# Editing a minibinder against uroporphyrinogen III decarboxylase

The target is uroporphyrinogen III decarboxylase from Brevibacterium.

Target sequence: MRPGERAAAAVERRAMTAVDTTTPATSDQDLSAAFRTAFRHHPGGIAIIAASGEAGPVGMTASSVASVSVTPTTVLFSLMRSSRSAVGLLDADALSVNLVNARHAGLAQTFAMHGTQRFTPAEGWEYLPDGTPVLADASASLVGHVTHTVELGEAVVVVAEITEVRSGDPGDALVYRNRAFHRLPDDGAPTS

Starting binder: RKNLTLKEFLELLMKWAKGSDDKEELENALEILEEIEEASGGKGAEDIRKAMKEVEEILEEMS

Co-folded model of the target and the binder:
Amino acid sequence: MRPGERAAAAVERRAMTAVDTTTPATSDQDLSAAFRTAFRHHPGGIAIIAASGEAGPVGMTASSVASVSVTPTTVLFSLMRSSRSAVGLLDADALSVNLVNARHAGLAQTFAMHGTQRFTPAEGWEYLPDGTPVLADASASLVGHVTHTVELGEAVVVVAEITEVRSGDPGDALVYRNRAFHRLPDDGAPTS
Amino acid sequence: RKNLTLKEFLELLMKWAKGSDDKEELENALEILEEIEEASGGKGAEDIRKAMKEVEEILEEMS
Repeated sequence: MRPGERAAAAVERRAMTAVDTTTPATSDQDLSAAFRTAFRHHPGGIAIIAASGEAGPVGMTASSVASVSVTPTTVLFSLMRSSRSAVGLLDADALSVNLVNARHAGLAQTFAMHGTQRFTPAEGWEYLPDGTPVLADASASLVGHVTHTVELGEAVVVVAEITEVRSGDPGDALVYRNRAFHRLPDDGAPTS
Repeated sequence: RKNLTLKEFLELLMKWAKGSDDKEELENALEILEEIEEASGGKGAEDIRKAMKEVEEILEEMS
């Protein structure tokens, strides 16, 4: 390969990918930046937590997911300890935290209510090689594993380290209020 | 994977908060502590409120 052709190709790739820098930055810096961006665009805190359970995928909506560290990338959320979905999530080797927006209001309700049918093909789940479900059209999907748990009454606080961020398109915020999920439009939207 | 007592968890959270230079992470820590206090049914509330005050003090110093 001639030197000029290699340099030109490298420059072209750098110009085409604003997120993927060509400097020798560590993968931890790329992960941290994507993680911060995902939470910056996710003020409502609503996520669907999902994992591969022994009898198939399990998941539940959490309204309290938040970032607490980027070194290492760490999220916290709480689950009701008596839920069968919570047992499956806590026992799994890996889990996903799927940051959802207003377009997922129905899905968030489905994963919050007892006795609903979940993980249907129409919901848009993709499955990683280890079986971990990821919501393909989430604002972002954070893949990681539980590092610590804290039992507090009927709740379990889960500490999870995130090892992969899958960025998506953000949407209007989804908030939980008056026992229902509501859309909060972006007041800076040019078409509104 | 490690089960923590509430006291051990609050120590871990405070380690993160003291190492953070990100105001938003500290505000998230406060929101999480509030949710934990509600979820605990009052168990450990004094320790949780003490941690909240410590995070608030860090935030004030960043202003």

Every structure and outcome here is a model's prediction, plausible but untested by experiment.

## Round 1

Problem: What does Ala29Leu do in the binder's second helix?

Solution: It makes a better predicted binder, which becomes the incumbent, the design to beat. Alanine has no stable partner, whereas leucine reaches the target's Ala66 and Leu76, probably filling a hydrophobic gap.

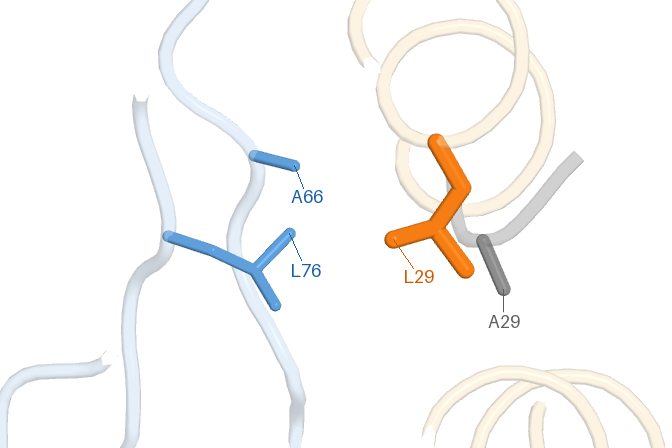
Ala29Leu beside target Ala66 and Leu76, with the old side chain gray, the new one orange and target residues blue. Here and below, any dashes link polar atoms that lie close in one sampled model; the text follows the consensus of the predictions, so the two can differ.

## Round 2

Problem: How does Leu6Arg + Ile32Pro + Lys43Tyr fare, spread across two helices and a loop?

Solution: The result is a far poorer predicted binder, and the incumbent stays. Arg6 still meets target Leu152, and Tyr43 finds no lasting contact. Position 32 trades target Ser64 and Phe77 for Leu76. Proline cannot donate a backbone hydrogen bond and may distort helix 2, though its effect is not isolated.

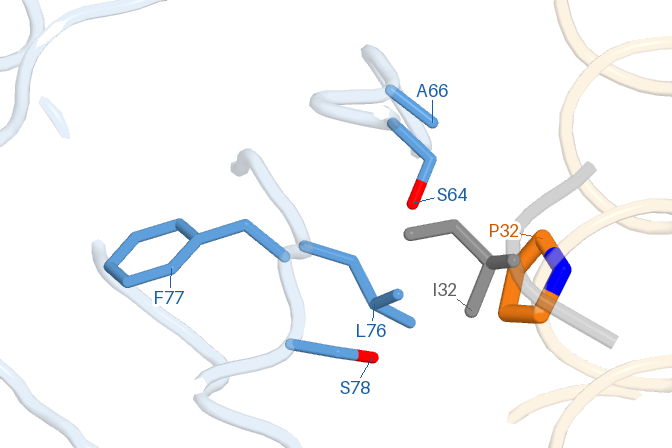
Ile32Pro near target Ser64, Leu76 and Phe77.

## Round 3

Problem: What comes of Glu24Gln + Ile32Glu in helix 2?

Solution: This is a better predicted binder, so both edits are kept. Position 24 goes from grazing the target to hydrogen bonding with its Phe39 backbone. Glu32 leaves target Phe77, hydrogen bonds to Ser64 and lies against Ala66 and Leu76. Either new bond could contribute.

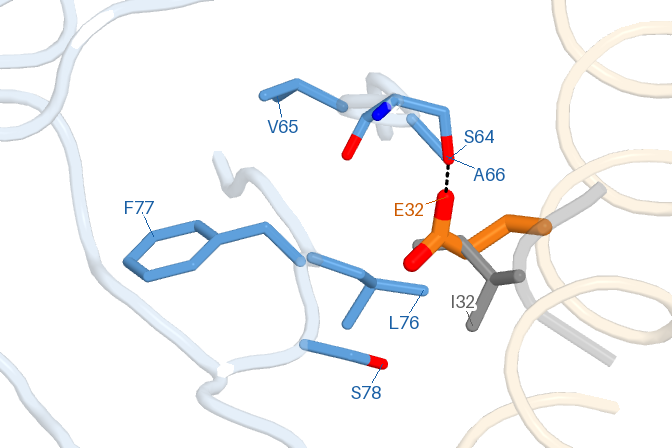
Ile32Glu among target Ser64, Ala66, Leu76 and Phe77.

## Round 4

Problem: Does Arg1Tyr + Glu32Leu + Glu35Ser, which removes three charges, make a difference?

Solution: Predicted binding is about level, and the incumbent holds. The three positions give up hydrogen bonds to the target's Leu90 backbone, Ser64 and Ser63, respectively. New packing may compensate, with Tyr1 reaching target Thr147 and Thr149, and Leu32 reaching target Phe77.

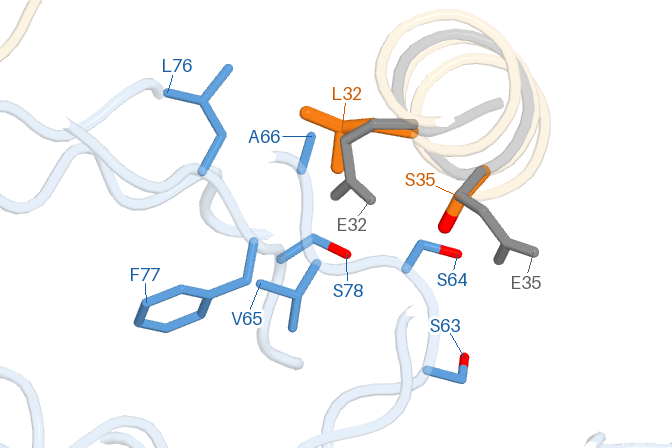
Glu32Leu + Glu35Ser facing target Ser63, Ser64, Leu76 and Phe77.

## Round 5

Problem: What happens with Trp16Phe in helix 1?

Solution: The variant is a poorer predicted binder and is set aside. The smaller ring keeps target Val68 and Thr74 and adds Ser69, but loses Val70, Leu76 and Val159. Covering less hydrophobic surface is the likely cost.

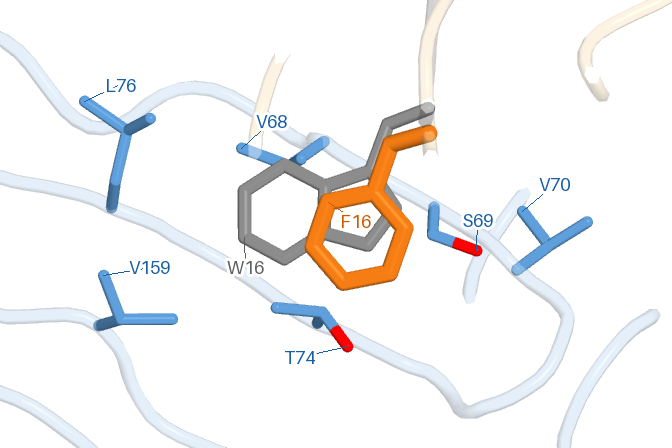
Trp16Phe with target Val68, Thr74, Leu76 and Val159.

## Round 6

Problem: And the same edit in company, as Trp16Phe + Glu25Ile + Glu35Met?

Solution: Together they give a better predicted binder, the new incumbent. Ile25 gives up glutamate's hydrogen bonds to target Ser69 and packs along Val68, Ser69 and Val70. Met35 loses a hydrogen bond to target Ser63 and only brushes Ser64. Since Trp16Phe alone hurts, the gain presumably involves one or both helix 2 edits, perhaps because isoleucine suits the target's valines.

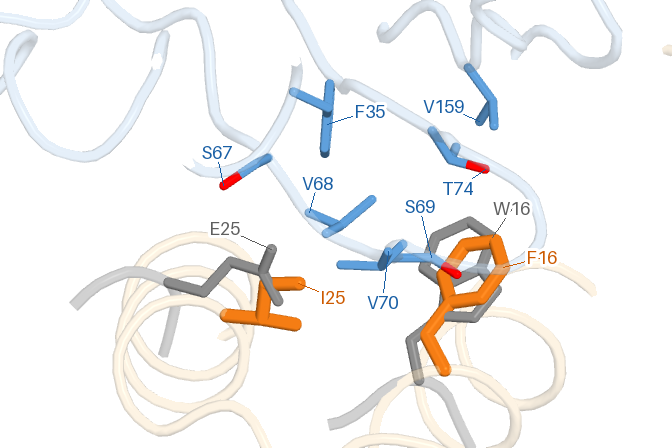
Glu25Ile + Trp16Phe around target Val68, Ser69 and Val70.

## Round 7

Problem: Where does Arg1Ala + Phe16His + Met35Glu lead?

Solution: To a much poorer predicted binder, which is dropped. Ala1 loses the hydrogen bond to target Leu90, while Glu35 rests on target Ser64. His16 keeps target Ser69 but lets go of Val68 and Thr74, suggesting that a polar ring fits this patch badly. A salt bridge from binder Asp21 to target Arg36 also disappears.

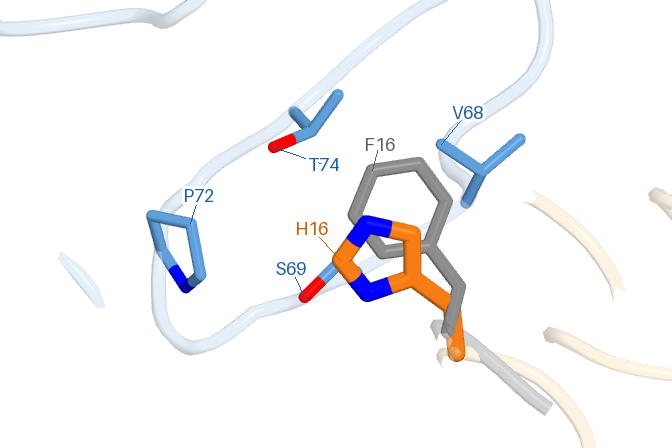
Phe16His beside target Val68, Ser69, Pro72 and Thr74.

## Round 8

Problem: What about Arg1Ser + Lys2Thr + Ala39Leu, in the N-terminal loop and helix 2?

Solution: A better predicted binder emerges, and all three edits carry forward. Ser1 loses the hydrogen bond to target Leu90 but touches Val146 and Thr147. Thr2 preserves the backbone pairing with target Thr147 and Thr149. Where alanine had no steady partner, Leu39 reaches target Leu152 and Ala155, a plausible but unisolated source of the gain.

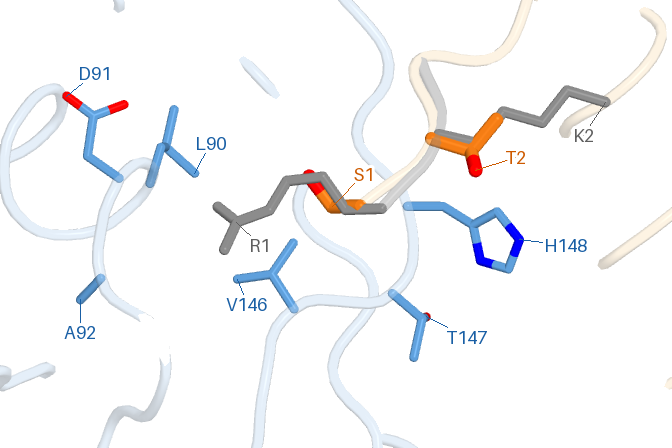
Arg1Ser + Lys2Thr near target Leu90, Val146 and Thr147.

## Round 9

Problem: How does the design respond to Thr2Glu + Glu32Ala + Ile58Arg?

Solution: It is a comparable predicted binder, so the incumbent remains. Glu2 keeps the same backbone hydrogen bonds, which need no particular side chain. Ala32 retains target Leu76 but loses Ala66. Position 58, in helix 3, has no stable target contact either way.

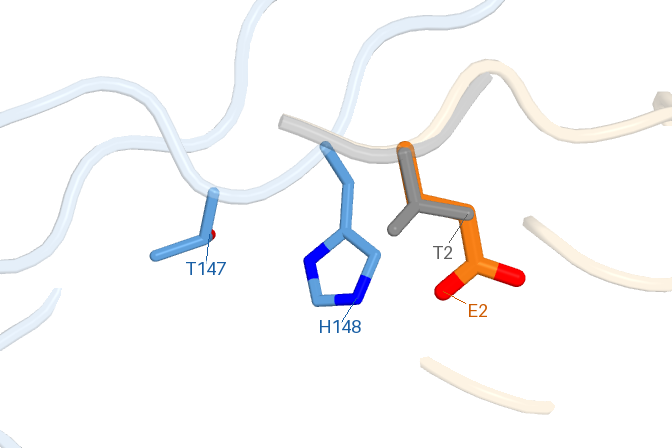
Thr2Glu alongside target Thr147 and His148.

## Round 10

Problem: What is the effect of Lys23Pro at the start of helix 2?

Solution: Predicted binding is essentially unchanged, and the edit is not kept. Neither residue engages the target. Proline is generally easier to accommodate in a helix's first turn than in its middle, which may explain the tolerance.

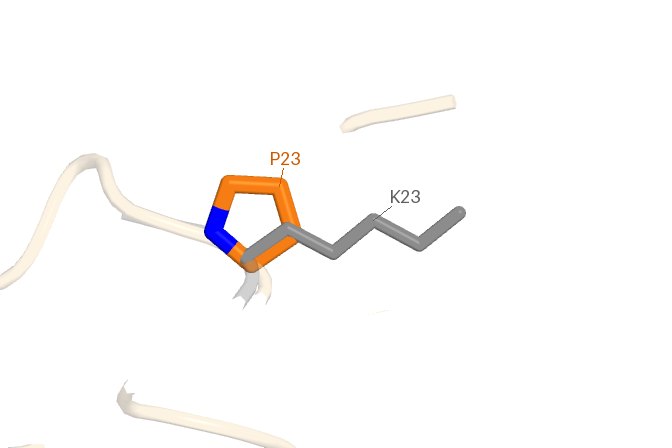
Lys23Pro, with no target residue near enough to show.

## Round 11

Problem: What follows from Leu4Ser + Leu12Phe + Phe16Trp, in the N-terminal loop and helix 1?

Solution: This far poorer predicted binder is discarded. Ser4 keeps its backbone bond to target Thr149 but loses the packing on His148. Phe12 retains target His148 and Val159, and Trp16 swaps target Pro72 for Val159. Binder Thr2 also loses its backbone bond to target Thr147, so the loop may be loosening, through the missing leucine or crowding by the larger rings.

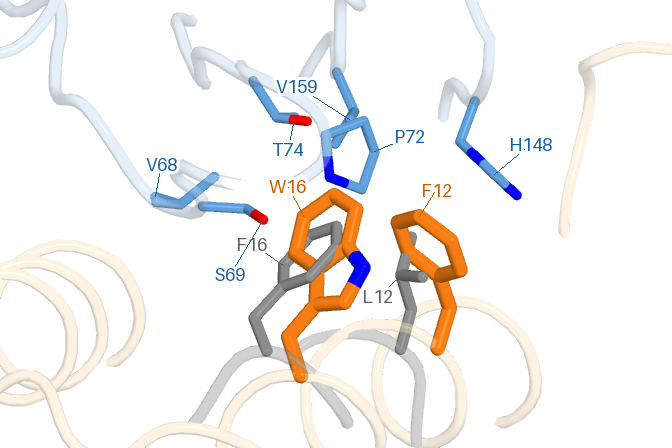
Phe16Trp + Leu12Phe with target Val68, Thr74, His148 and Val159.

## Round 12

Problem: How does Ser1Met + Asn3Ser + Phe16Val compare?

Solution: It is a much poorer predicted binder, leaving the incumbent in place. Met1 exchanges target Thr147 for Thr149, and Ser3 loses asparagine's hydrogen bond to that same Thr149. Val16 hardly reaches target Val68, where phenylalanine also covered Ser69, Pro72 and Thr74. Both shortened side chains may be to blame.

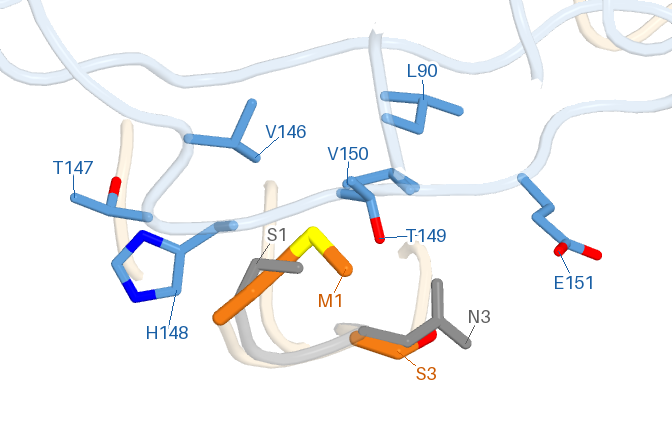
Ser1Met + Asn3Ser along target Val146, Thr147 and Thr149.

## Round 13

Problem: What does Phe9Asp + Leu29Val do across the first two helices?

Solution: It yields a far poorer predicted binder with no reliable placement on the target, and is rejected. In the incumbent, Phe9 sits on target Leu76, Val150, Val157 and Val159, while Leu29 meets target Val68. Burying a charge in the phenylalanine's hydrophobic site is probably costly, though the shorter Val29 may contribute.

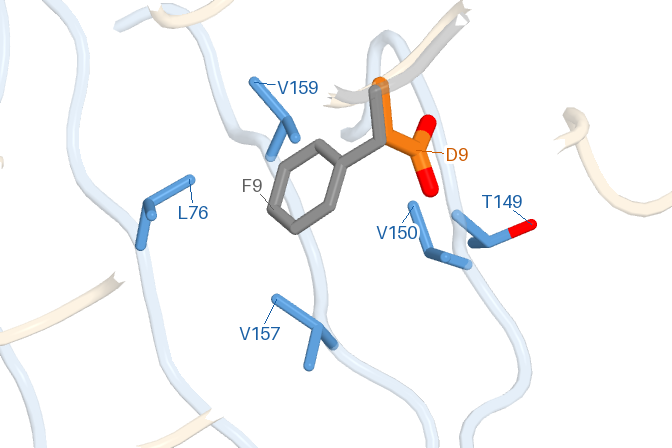
Phe9Asp, overlaid on the incumbent's pose, among target Leu76, Val150, Val157 and Val159.

## Round 14

Problem: What do two new aromatic rings, Asn3Tyr + Ser40Phe, bring?

Solution: They make a poorer predicted binder, and neither stays. Tyr3 forfeits the hydrogen bond to target Thr149. In helix 2, Phe40 packs against target Leu152, which serine only skimmed, but neighboring Leu39 loses target Ala155. The added packing apparently falls short of the losses.

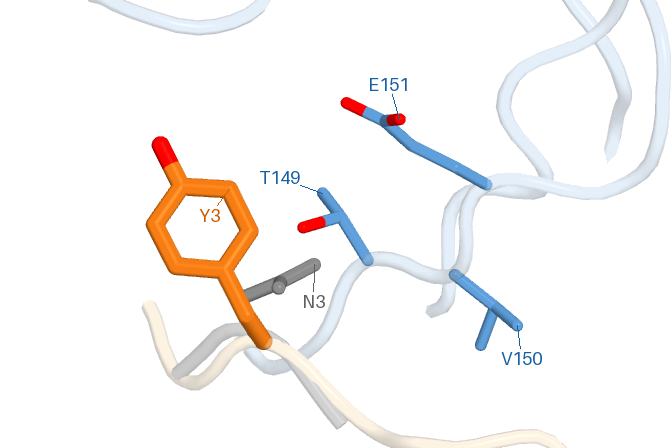
Asn3Tyr next to target Thr149, Val150 and Glu151.

## Round 15

Problem: How does Leu4Phe + Phe16Val + Leu39Lys turn out?

Solution: The incumbent stands, as this is a much poorer predicted binder. Phe4 keeps leucine's contacts, but Val16 retains only target Val68. Lys39 trades target Leu152 for Met80, bringing a charge to a nonpolar patch. Lost hydrophobic packing at either site could explain the drop.

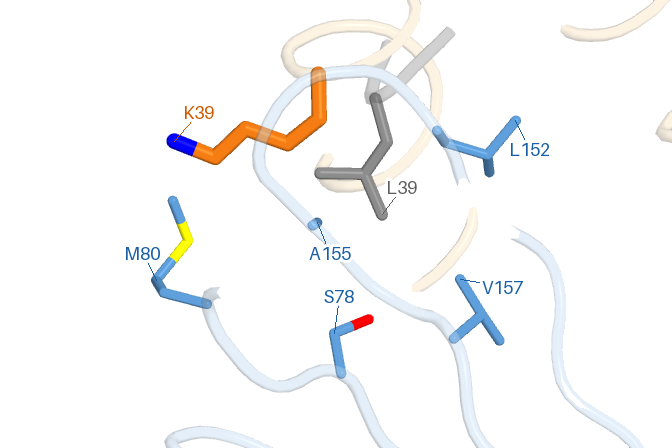
Leu39Lys near target Met80, Leu152 and Ala155.

## Round 16

Problem: What results from Phe16Val + Leu29Met + Ile36Ala?

Solution: The trio gives a far poorer predicted binder and is left behind. Met29 still meets target Val68, which Val16 scarcely reaches. In helix 2, Ala36 only grazes target Leu152, where isoleucine packed. The two smaller side chains probably leave gaps.

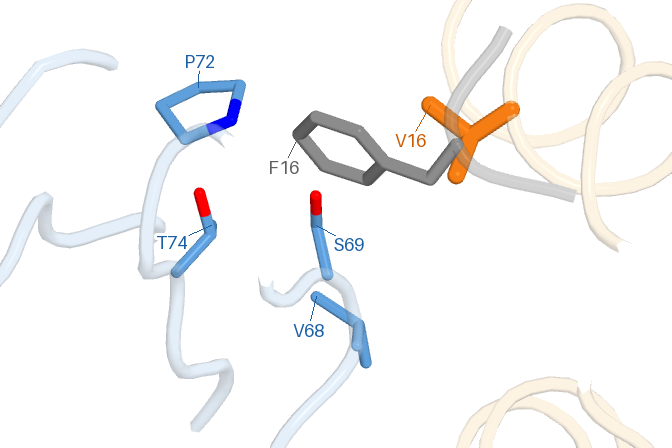
Phe16Val opposite target Val68, Ser69, Pro72 and Thr74.

## Round 17

Problem: What does Asp22Leu change in the loop before helix 2?

Solution: On its own it makes a much poorer predicted binder, and it is not adopted. Aspartate forms a salt bridge with target Arg36, whereas leucine finds no stable partner. The binder shifts, and its Ile25 leaves target Ser67, Ser69 and Val70. Aspartate may position helix 2 through the charge pair or by shaping the loop.

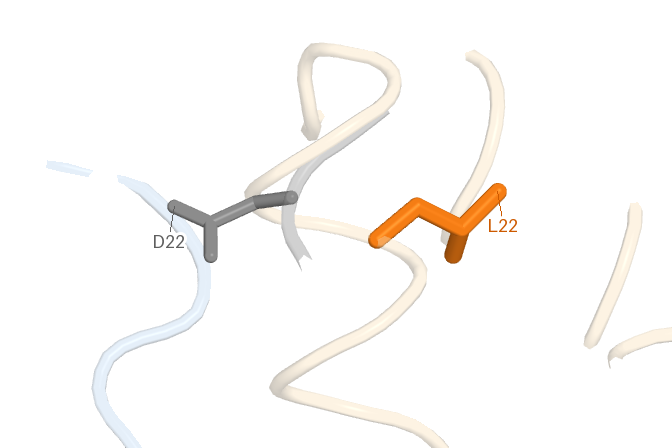
Asp22Leu, with the old binder overlaid on the new pose and no target residue close enough to draw.

## What this target wants

The best design is the incumbent from round 8, a far better predicted binder than the start. It carries Arg1Ser + Lys2Thr + Trp16Phe + Glu24Gln + Glu25Ile + Ala29Leu + Ile32Glu + Glu35Met + Ala39Leu.

Final binder: STNLTLKEFLELLMKFAKGSDDKQILENLLEELEMIEELSGGKGAEDIRKAMKEVEEILEEMS

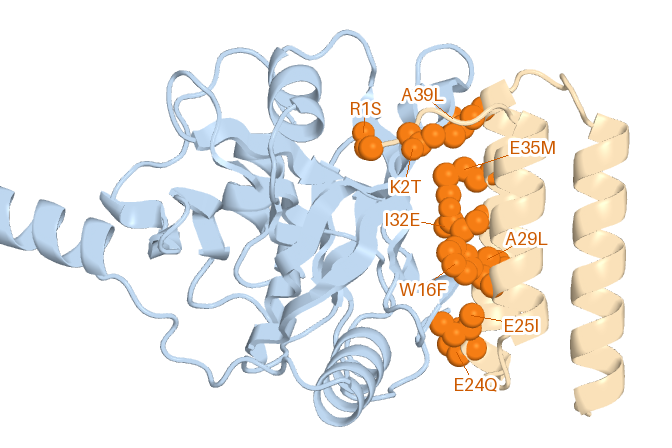
The final complex, with the target pale blue, the binder pale orange and side chains that differ from the start as orange spheres.

The predictions favor hydrophobic coverage of the target's strands. Binder Phe9 and Leu12 cover the area around target Val159, Ile25 and Leu29 meet target Val68, and Ile36 and Leu39 meet target Leu152. Binder position 16 appears to need a large hydrophobic ring, and tryptophan beats phenylalanine in the only isolated comparison.

They also favor polar anchors: binder Asp22 paired with target Arg36, binder Asn3 bonded to target Thr149, and the backbone of binder positions 2 and 4 paired with that same strand. A bulky hydrophobic side chain at position 4 adds packing on target His148. Binder positions 2, 23 and 32 accept more varied side chains.

The clearest thing to avoid is replacing binder Asp22 with leucine. Combined edits also argue, less directly, against a charge at position 9, valine or histidine at 16, small side chains at 4 and 36, and proline in the middle of helix 2.